Q: What is the target?

A: An 8-oxo-dGTP diphosphatase from Eubacteriales, possibly just one domain of it. The site is a surface formed by strands, loops and a short helical stretch.

Q: Here is the target: MPELTTLCYISEDDKVLFIHKGEKDDPNCGKFLGVGGHFEQGESPEECVLREISEETGIVPEELDGFRYRGIVTFVSDRYGVEYMHVFTACYAGTRNVVPGSCSEGELMWIPLQDIYGLPMWEGDKVMFDCLYKEAVNGFFSLKLEYEGDKLVGCEKHIFT

And the starting binder, an 81-residue helical minibinder: NEDDESLLKLIERFAERYLDDPEDLEVFERVLLKLYEGENVDDDEIDEAREIADRVDVEQLRFGVQIIERIRERHKERKKQ

Here is the predicted structure of the unmutated complex.
């Protein structure tokens, strides 16, 4: 069965919250990822991503502004299988400081928006950032990314404005 | 500031993890210490770090050099204000 997941890129003051993966046996080891995870049975994408945000960061939905479903990424890997990723963005508008530190998935870090393209990440994540921050800023995208190992070998992009 | 300090700490961890040559590590540690203390980092020091990152060819070190340059520019802007 293909995997169903969510991702959210949460911003504050021109910074974006990432998880830095550190586990040696994780295919994502050393990479920076958005906040998210796998669906539980019967969850909508919104329910899943808000639950995952709360679990990993402690941020609750009332602390988020501009929460928005931004697109779907179809991830196809010869090594890891197929994953359908539901991508969201939001702004942290709470009053407390969200402190970097350990979470169950790795280490939380605020990265300046202007620096996110240089992060160690899956090659196709840069294509997704183009969708999020350049081509579909006020819209929705559907992006298919095909990998052989770690190498991006196919990319299909649809922008809906 | 607090965000810059967190990034400098991350870069320090990358340097320790990916640099085997003590002289290369010392270059990164010296630049990072200057940035922690608000001292100027000149172009030659950044070029030396960049040459190391390019030679070692590790994404984390290249990211580190990019951030070092950005933090230096922020420090210069603060002094002008």
């Amino acid at each position: 069965m293909p995997e169903l997941t969510t991702l959210c890129y949460i911003s504050e003051d021109d910074k974006v919250l990432f998880i830095h993966k550190g586990e040696k046996d994780d295919p994502n080891c050393g990479k920076f990822l958005g906040v998210g995870g796998h669906f539980e049975q019967g969850e909508s994408p919104e329910e899943c991503v808000l639950r995952e945000i709360s679990e990993e960061t402690g941020i609750v939905p009332e602390e988020l502004d501009g929460f928005r479903y931004r697109g779907i990424v179809t991830f196809v890997s010869d090594r890891y299988g197929v994953e359908y990723m539901h991508v969201f963005t939001a702004c942290y508008a709470g009053t407390r400081n969200v402190v970097p530190g350990s979470c169950s998935e790795g280490e939380l870090m605020w990265i300046p928006l202007q620096d996110i393209y240089g992060l160690p990440m899956w090659e196709g994540d840069k294509v997704m950032f183009d969708c999020l921050y350049k081509e579909a800023v006020n819209g929705f995208f559907s992006l298919k990314l095909e990998y052989e190992g770690d190498k991006l070998v196919g990319c299909e992009k649809h922008i809906f404005t | 500031n607090e965000d810059d300090e967190s990034l400098l700490k991350l870069i320090e961890r990358f340097a320790e993890r990916y640099l085997d040559d003590p002289e290369d590590l010392e270059v990164f540690e010296r630049v990072l210490l200057k940035l922690y203390e608000g001292e100027n980092v000149d172009d030659d020091e950044i070029d030396e770090a960049r040459e190391i990152a390019d030679r070692v060819d590790v994404e984390q070190l290249r990211f580190g050099v990019q951030i070092i340059e950005r933090i230096r520019e922020r420090h210069k802007e603060r002094k002008k204000q």

How are changes judged?

A: Structures and binding outcomes both come from computer prediction, with nothing measured in the lab. Each design is compared with the running best, initially the starting binder, which the model cannot place reliably on the target.

Q: Do F63L and I67V, in the binder's fourth helix, leave predicted binding intact?

A: No, they impair it. Both shrink hydrophobic side chains, but with placement uncertain before and after, contacts cannot explain the loss.

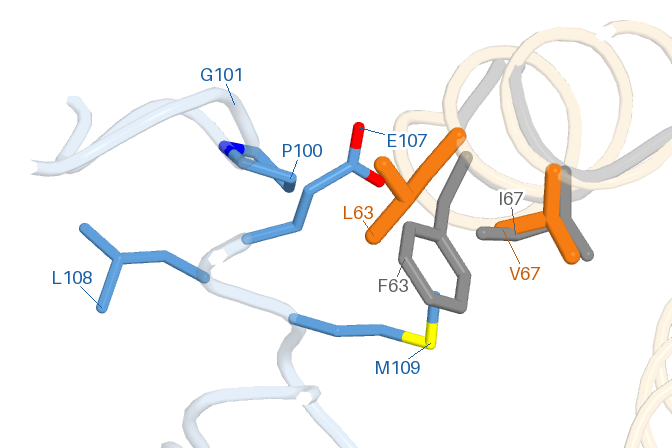
F63L and I67V near target P100, E107 and M109, with the old binder laid onto the new pose; old side chains are gray, new ones orange and target residues blue. Here and below, any dashes link polar atoms that lie close in one sampled model; some don't hold up in repeat predictions, and the text doesn't count them.

Q: Gain, loss or no change from S6R, E26A and V31I?

A: No change is predicted. R6, in the first helix, rests against target P100, while A26 and I31, in the second, make no lasting contact.

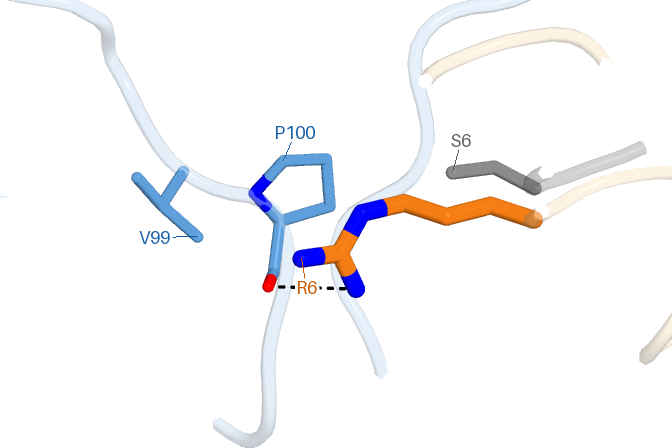
S6R beside target V99 and P100.

Q: Were the binder to carry S6R alone, how would it fare?

A: Likely on par with the running best. The longer side chain again reaches target P100, but that is not enough to help here.

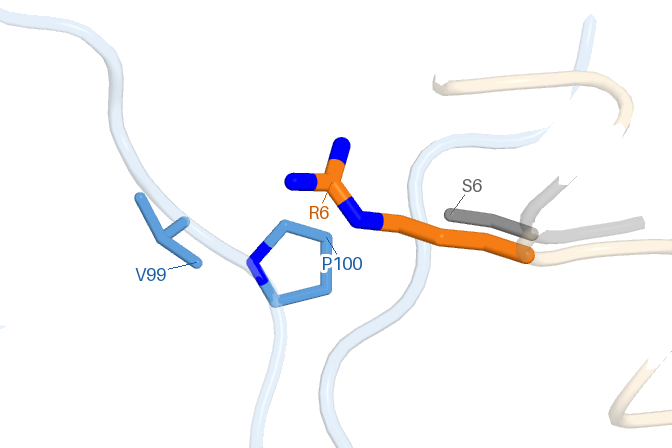
S6R with target V99 and P100.

Q: Does R70T, in the fourth helix, leave binding intact?

A: Yes, it is essentially untouched in the prediction. T70 does not engage the target, and the arginine had no reliably modelled contact to lose.

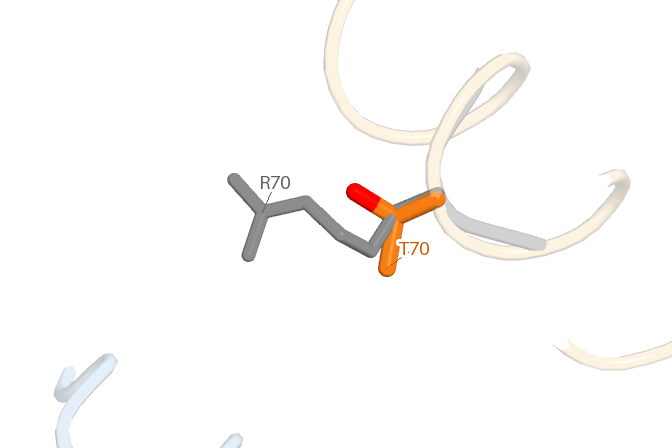
R70T, with the old binder laid onto the new pose and no target residue close enough to draw.

Q: Gain, loss or no change from F14R, E59F and Q60R?

A: A predicted loss. The first helix trades an aromatic ring for a charge, and the fourth becomes more positive. Placement stays uncertain, so contacts offer no explanation.

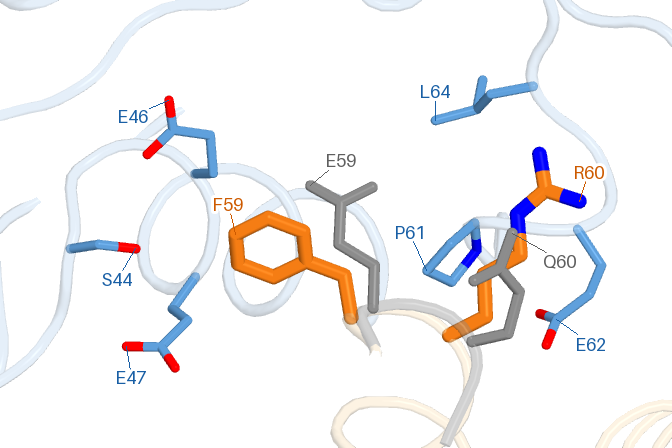
E59F and Q60R near target E46, E47 and E62, with the old binder laid onto the new pose.

Q: How would the binder fare with Y36Q, in the second helix?

A: Likely far better, and this becomes the running best. The binder now has a defined position, yet Q36 makes no persistent target contact. The effect may be indirect, perhaps through how the helices settle together.

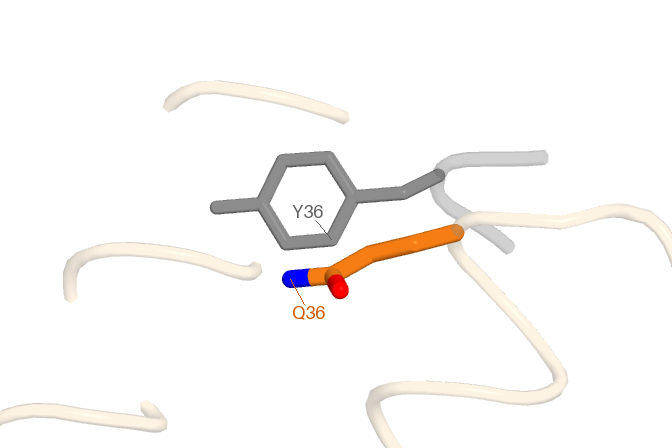
Y36Q, with no target residue close enough to draw.

Q: Does Q60H, in the fourth helix, leave binding intact?

A: Yes, it improves predicted binding and is carried forward. Like the glutamine, histidine hydrogen-bonds to the backbone of target G30 and touches P120, but it also lies against G30. A snugger fit may contribute, although binder E59 loses its salt bridge to target K31.

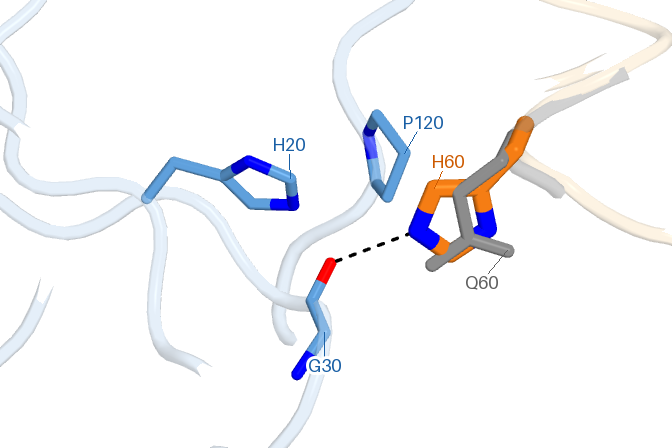
Q60H among target H20, G30 and P120.

Q: Gain, loss or no change from S6R, F14Y and R74E?

A: A predicted gain, and all three are kept. R6 reaches target P100, which serine did not. F14 lay against target H20 and F32; tyrosine gives up F32 but adds a hydrogen bond to H20, plausibly through its hydroxyl. In the fourth helix, R74 only grazed target Q114, whereas E74 hydrogen-bonds to it. The E59 salt bridge also returns. No single change can claim the credit.

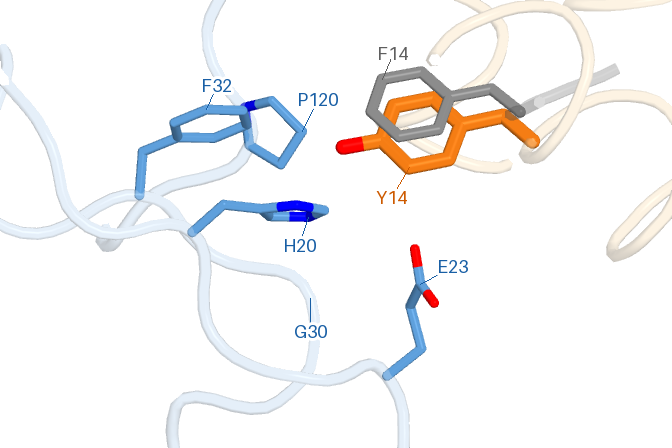
F14Y with target H20, G30 and F32.

Q: Were the binder to carry R70N, how would it compare?

A: Likely far worse than the running best. R70 lies along target Q114 and D115 and forms a salt bridge with D115. The shorter, neutral asparagine only hydrogen-bonds to D115. Binder Q66 gains a bond to D115 too, but E74 loses its bond to Q114. Arginine's reach and charge seem to matter now that the binder is seated, as it was not when R70T made no difference.

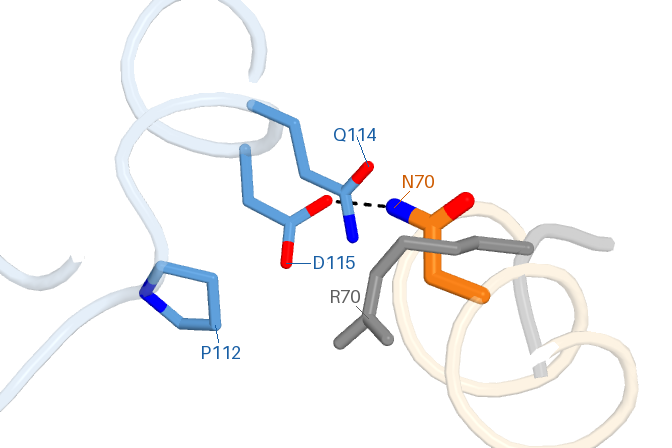
R70N beside target P112, Q114 and D115.

Q: Do Y14D, Y18A and E74T leave binding intact?

A: No, they severely impair it in the prediction. The hydrogen bonds from Y14 to target H20 and from E74 to target Q114 vanish, as do the light touch of Y18 and the contact of binder R17 on target E23. The replacements are probably too short to reach, though their separate effects are unknown.

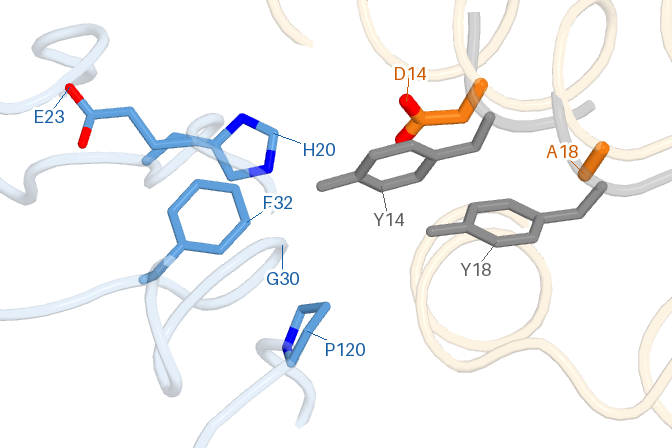
Y14D and Y18A near target H20, E23 and F32.

Q: Gain, loss or no change from L7K, E59K and F63L?

A: A large predicted loss, and the binder can no longer be placed with confidence. L7 touched target P112, E59 paired with K31 and touched P120, and F63 covered G118, L119 and P120. Lysine at 59 would face a like charge, and the other changes may spoil nonpolar packing. Any of them could be responsible.

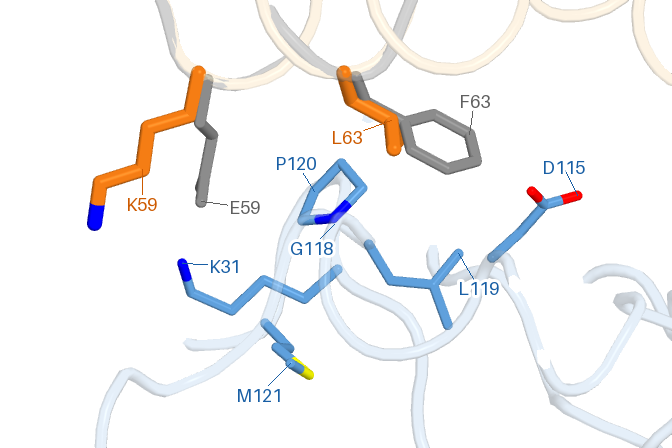
F63L and E59K near target K31, G118, L119 and P120, with the variant laid onto the earlier pose.

Q: How would the binder fare with R13E, in the first helix?

A: Likely on par with the running best. The salt bridge to target E107 disappears and glutamate finds no partner. That pair seems dispensable, perhaps because water competes well for surface charges.

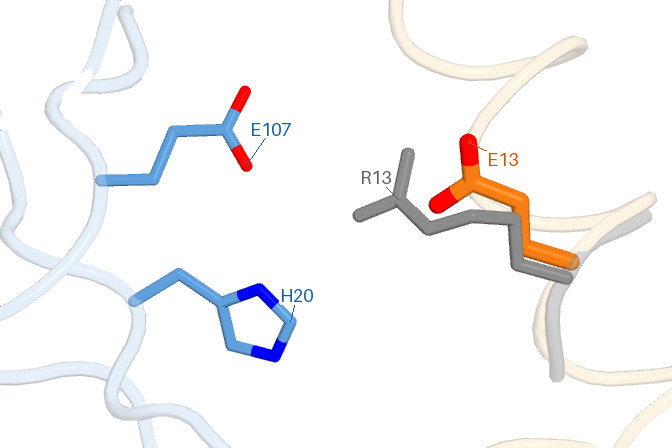
R13E near target H20 and E107.

Q: Do L10G, R17N and I67L leave binding intact?

A: No, predicted binding falls sharply and the placement becomes unreliable. L10 sat against target M109, R17 touched E23 and hydrogen-bonded to its backbone, and I67 leaned on D115. Glycine removes a hydrophobic side chain and tends to loosen helices, making L10G a suspect, but it is not tested alone.

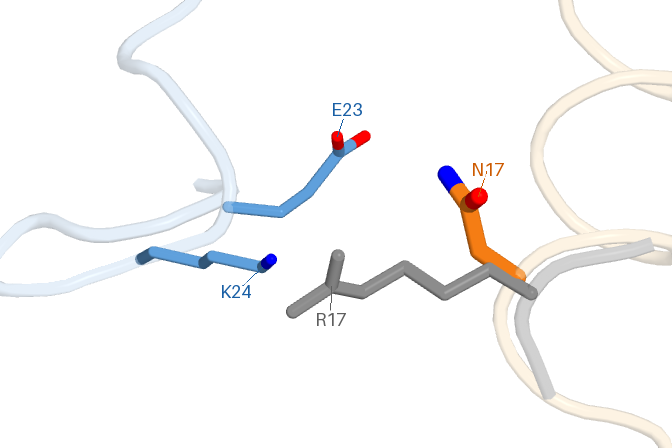
R17N near target E23 and K24, with the variant laid onto the earlier pose.

Q: Gain, loss or no change from H60P?

A: No change is expected. Proline loses the hydrogen bond to target G30 and only brushes P120. That bond thus looks optional, and the contacts do not explain why proline matches histidine when glutamine fell short.

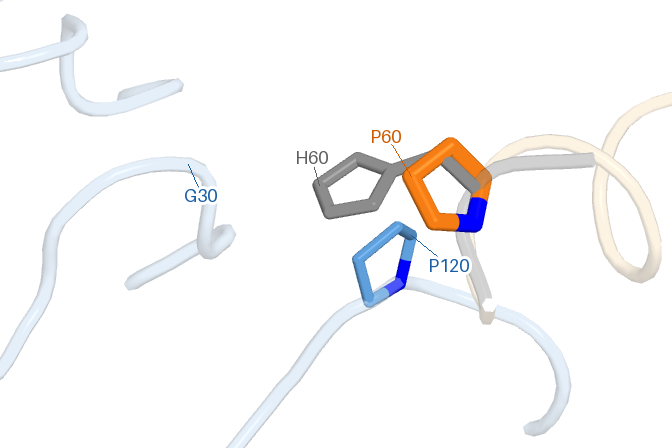
H60P beside target G30 and P120.

Q: Were the binder to carry R6M, how would it fare?

A: Likely level with the running best, which keeps arginine. Methionine preserves the contact with target P100 and adds M109, suggesting that this spot needs no positive charge.

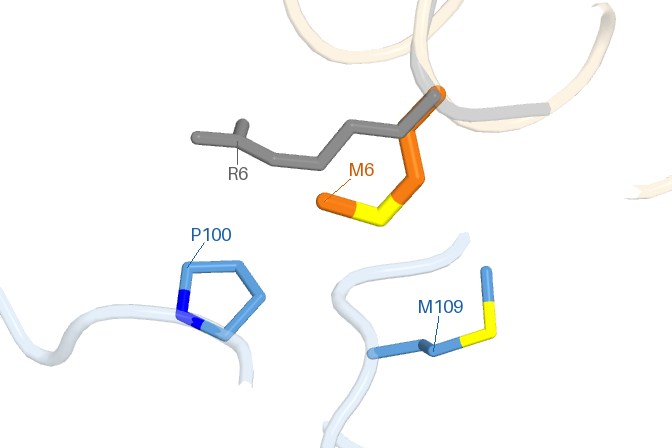
R6M with target P100 and M109.

Q: Do R17E and I68M leave binding intact?

A: Yes, they improve it in the prediction, and both are kept. E17 gives up arginine's contact and backbone hydrogen bond with target E23, while position 68, in the fourth helix, stays off the target either way. The contacts do not account for the gain, and neither change is isolated.

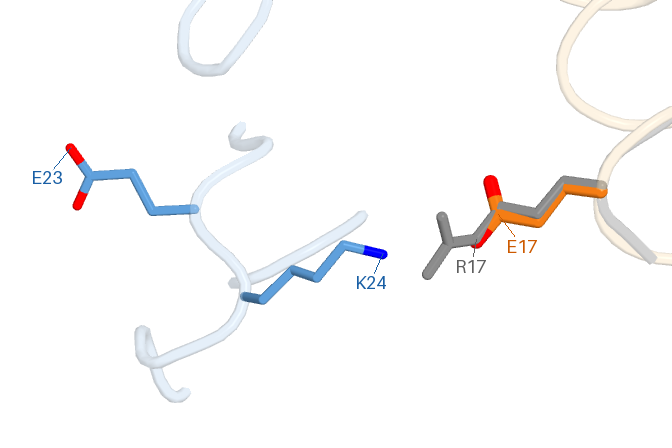
R17E near target E23 and K24.

Q: Gain, loss or no change from G38R, in a binder loop?

A: No predicted change. Neither residue engages the target, so the added charge apparently has nothing to act on.

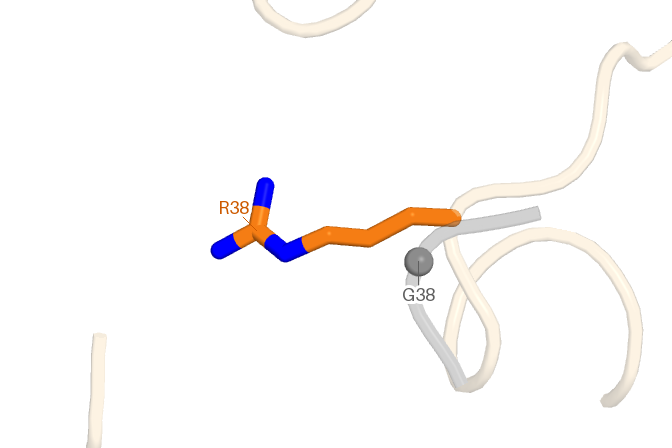
G38R, with no target residue close enough to draw.

Q: How would the binder fare with R78E, late in the fourth helix?

A: Likely on par with the running best. Neither side chain holds a contact with the target, which probably explains why reversing the charge matters so little.

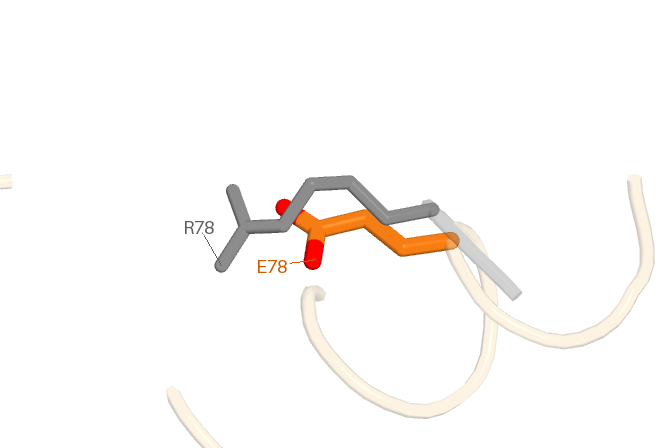
R78E, with no target residue close enough to draw.

Q: Which design is best overall?

A: The one carrying S6R, F14Y, R17E, Y36Q, Q60H, I68M and R74E. It is predicted to bind far better than the start, with a confidently modelled interface.

Its sequence: NEDDERLLKLIERYAEEYLDDPEDLEVFERVLLKLQEGENVDDDEIDEAREIADRVDVEHLRFGVQIMERIREEHKERKKQ

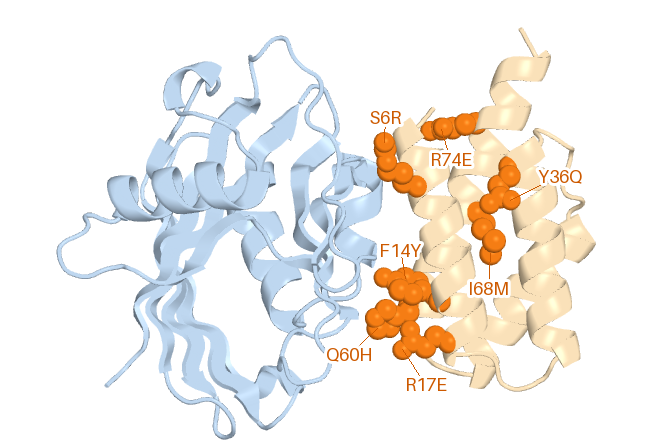
The final complex, with the target pale blue, the binder pale orange and side chains that differ from the start as orange spheres.

Q: What does this target want from a binder?

A: The predictions favor an interface carried by the first and fourth helices. In the first, hydrophobic L10 covers target H20, F32 and M109, and Y14 offers H20 a ring and a hydrogen bond. D3 pairs with target K15, though it is never varied.

In the fourth, the best-supported need is a long, positive side chain at 70, facing target D115. Around it, I67 rests on D115, Q66 bonds to that residue's backbone, and E74 bonds to target Q114. Aromatic F63 covers target G118 to P120, and acidic E59 meets K31. Support for L10, Y14, E59, F63, I67 and E74 comes from grouped changes, so it is less certain.

Away from the interface, the predictions strongly favor glutamine over tyrosine at 36. Position 60 does well with histidine or proline, 6 accepts arginine or methionine, and 13, 38 and 78 tolerate changes in charge. The predictions argue against shortening and neutralizing R70, and against combinations that strip the hydrophobic and aromatic contacts or put a positive charge opposite target K31.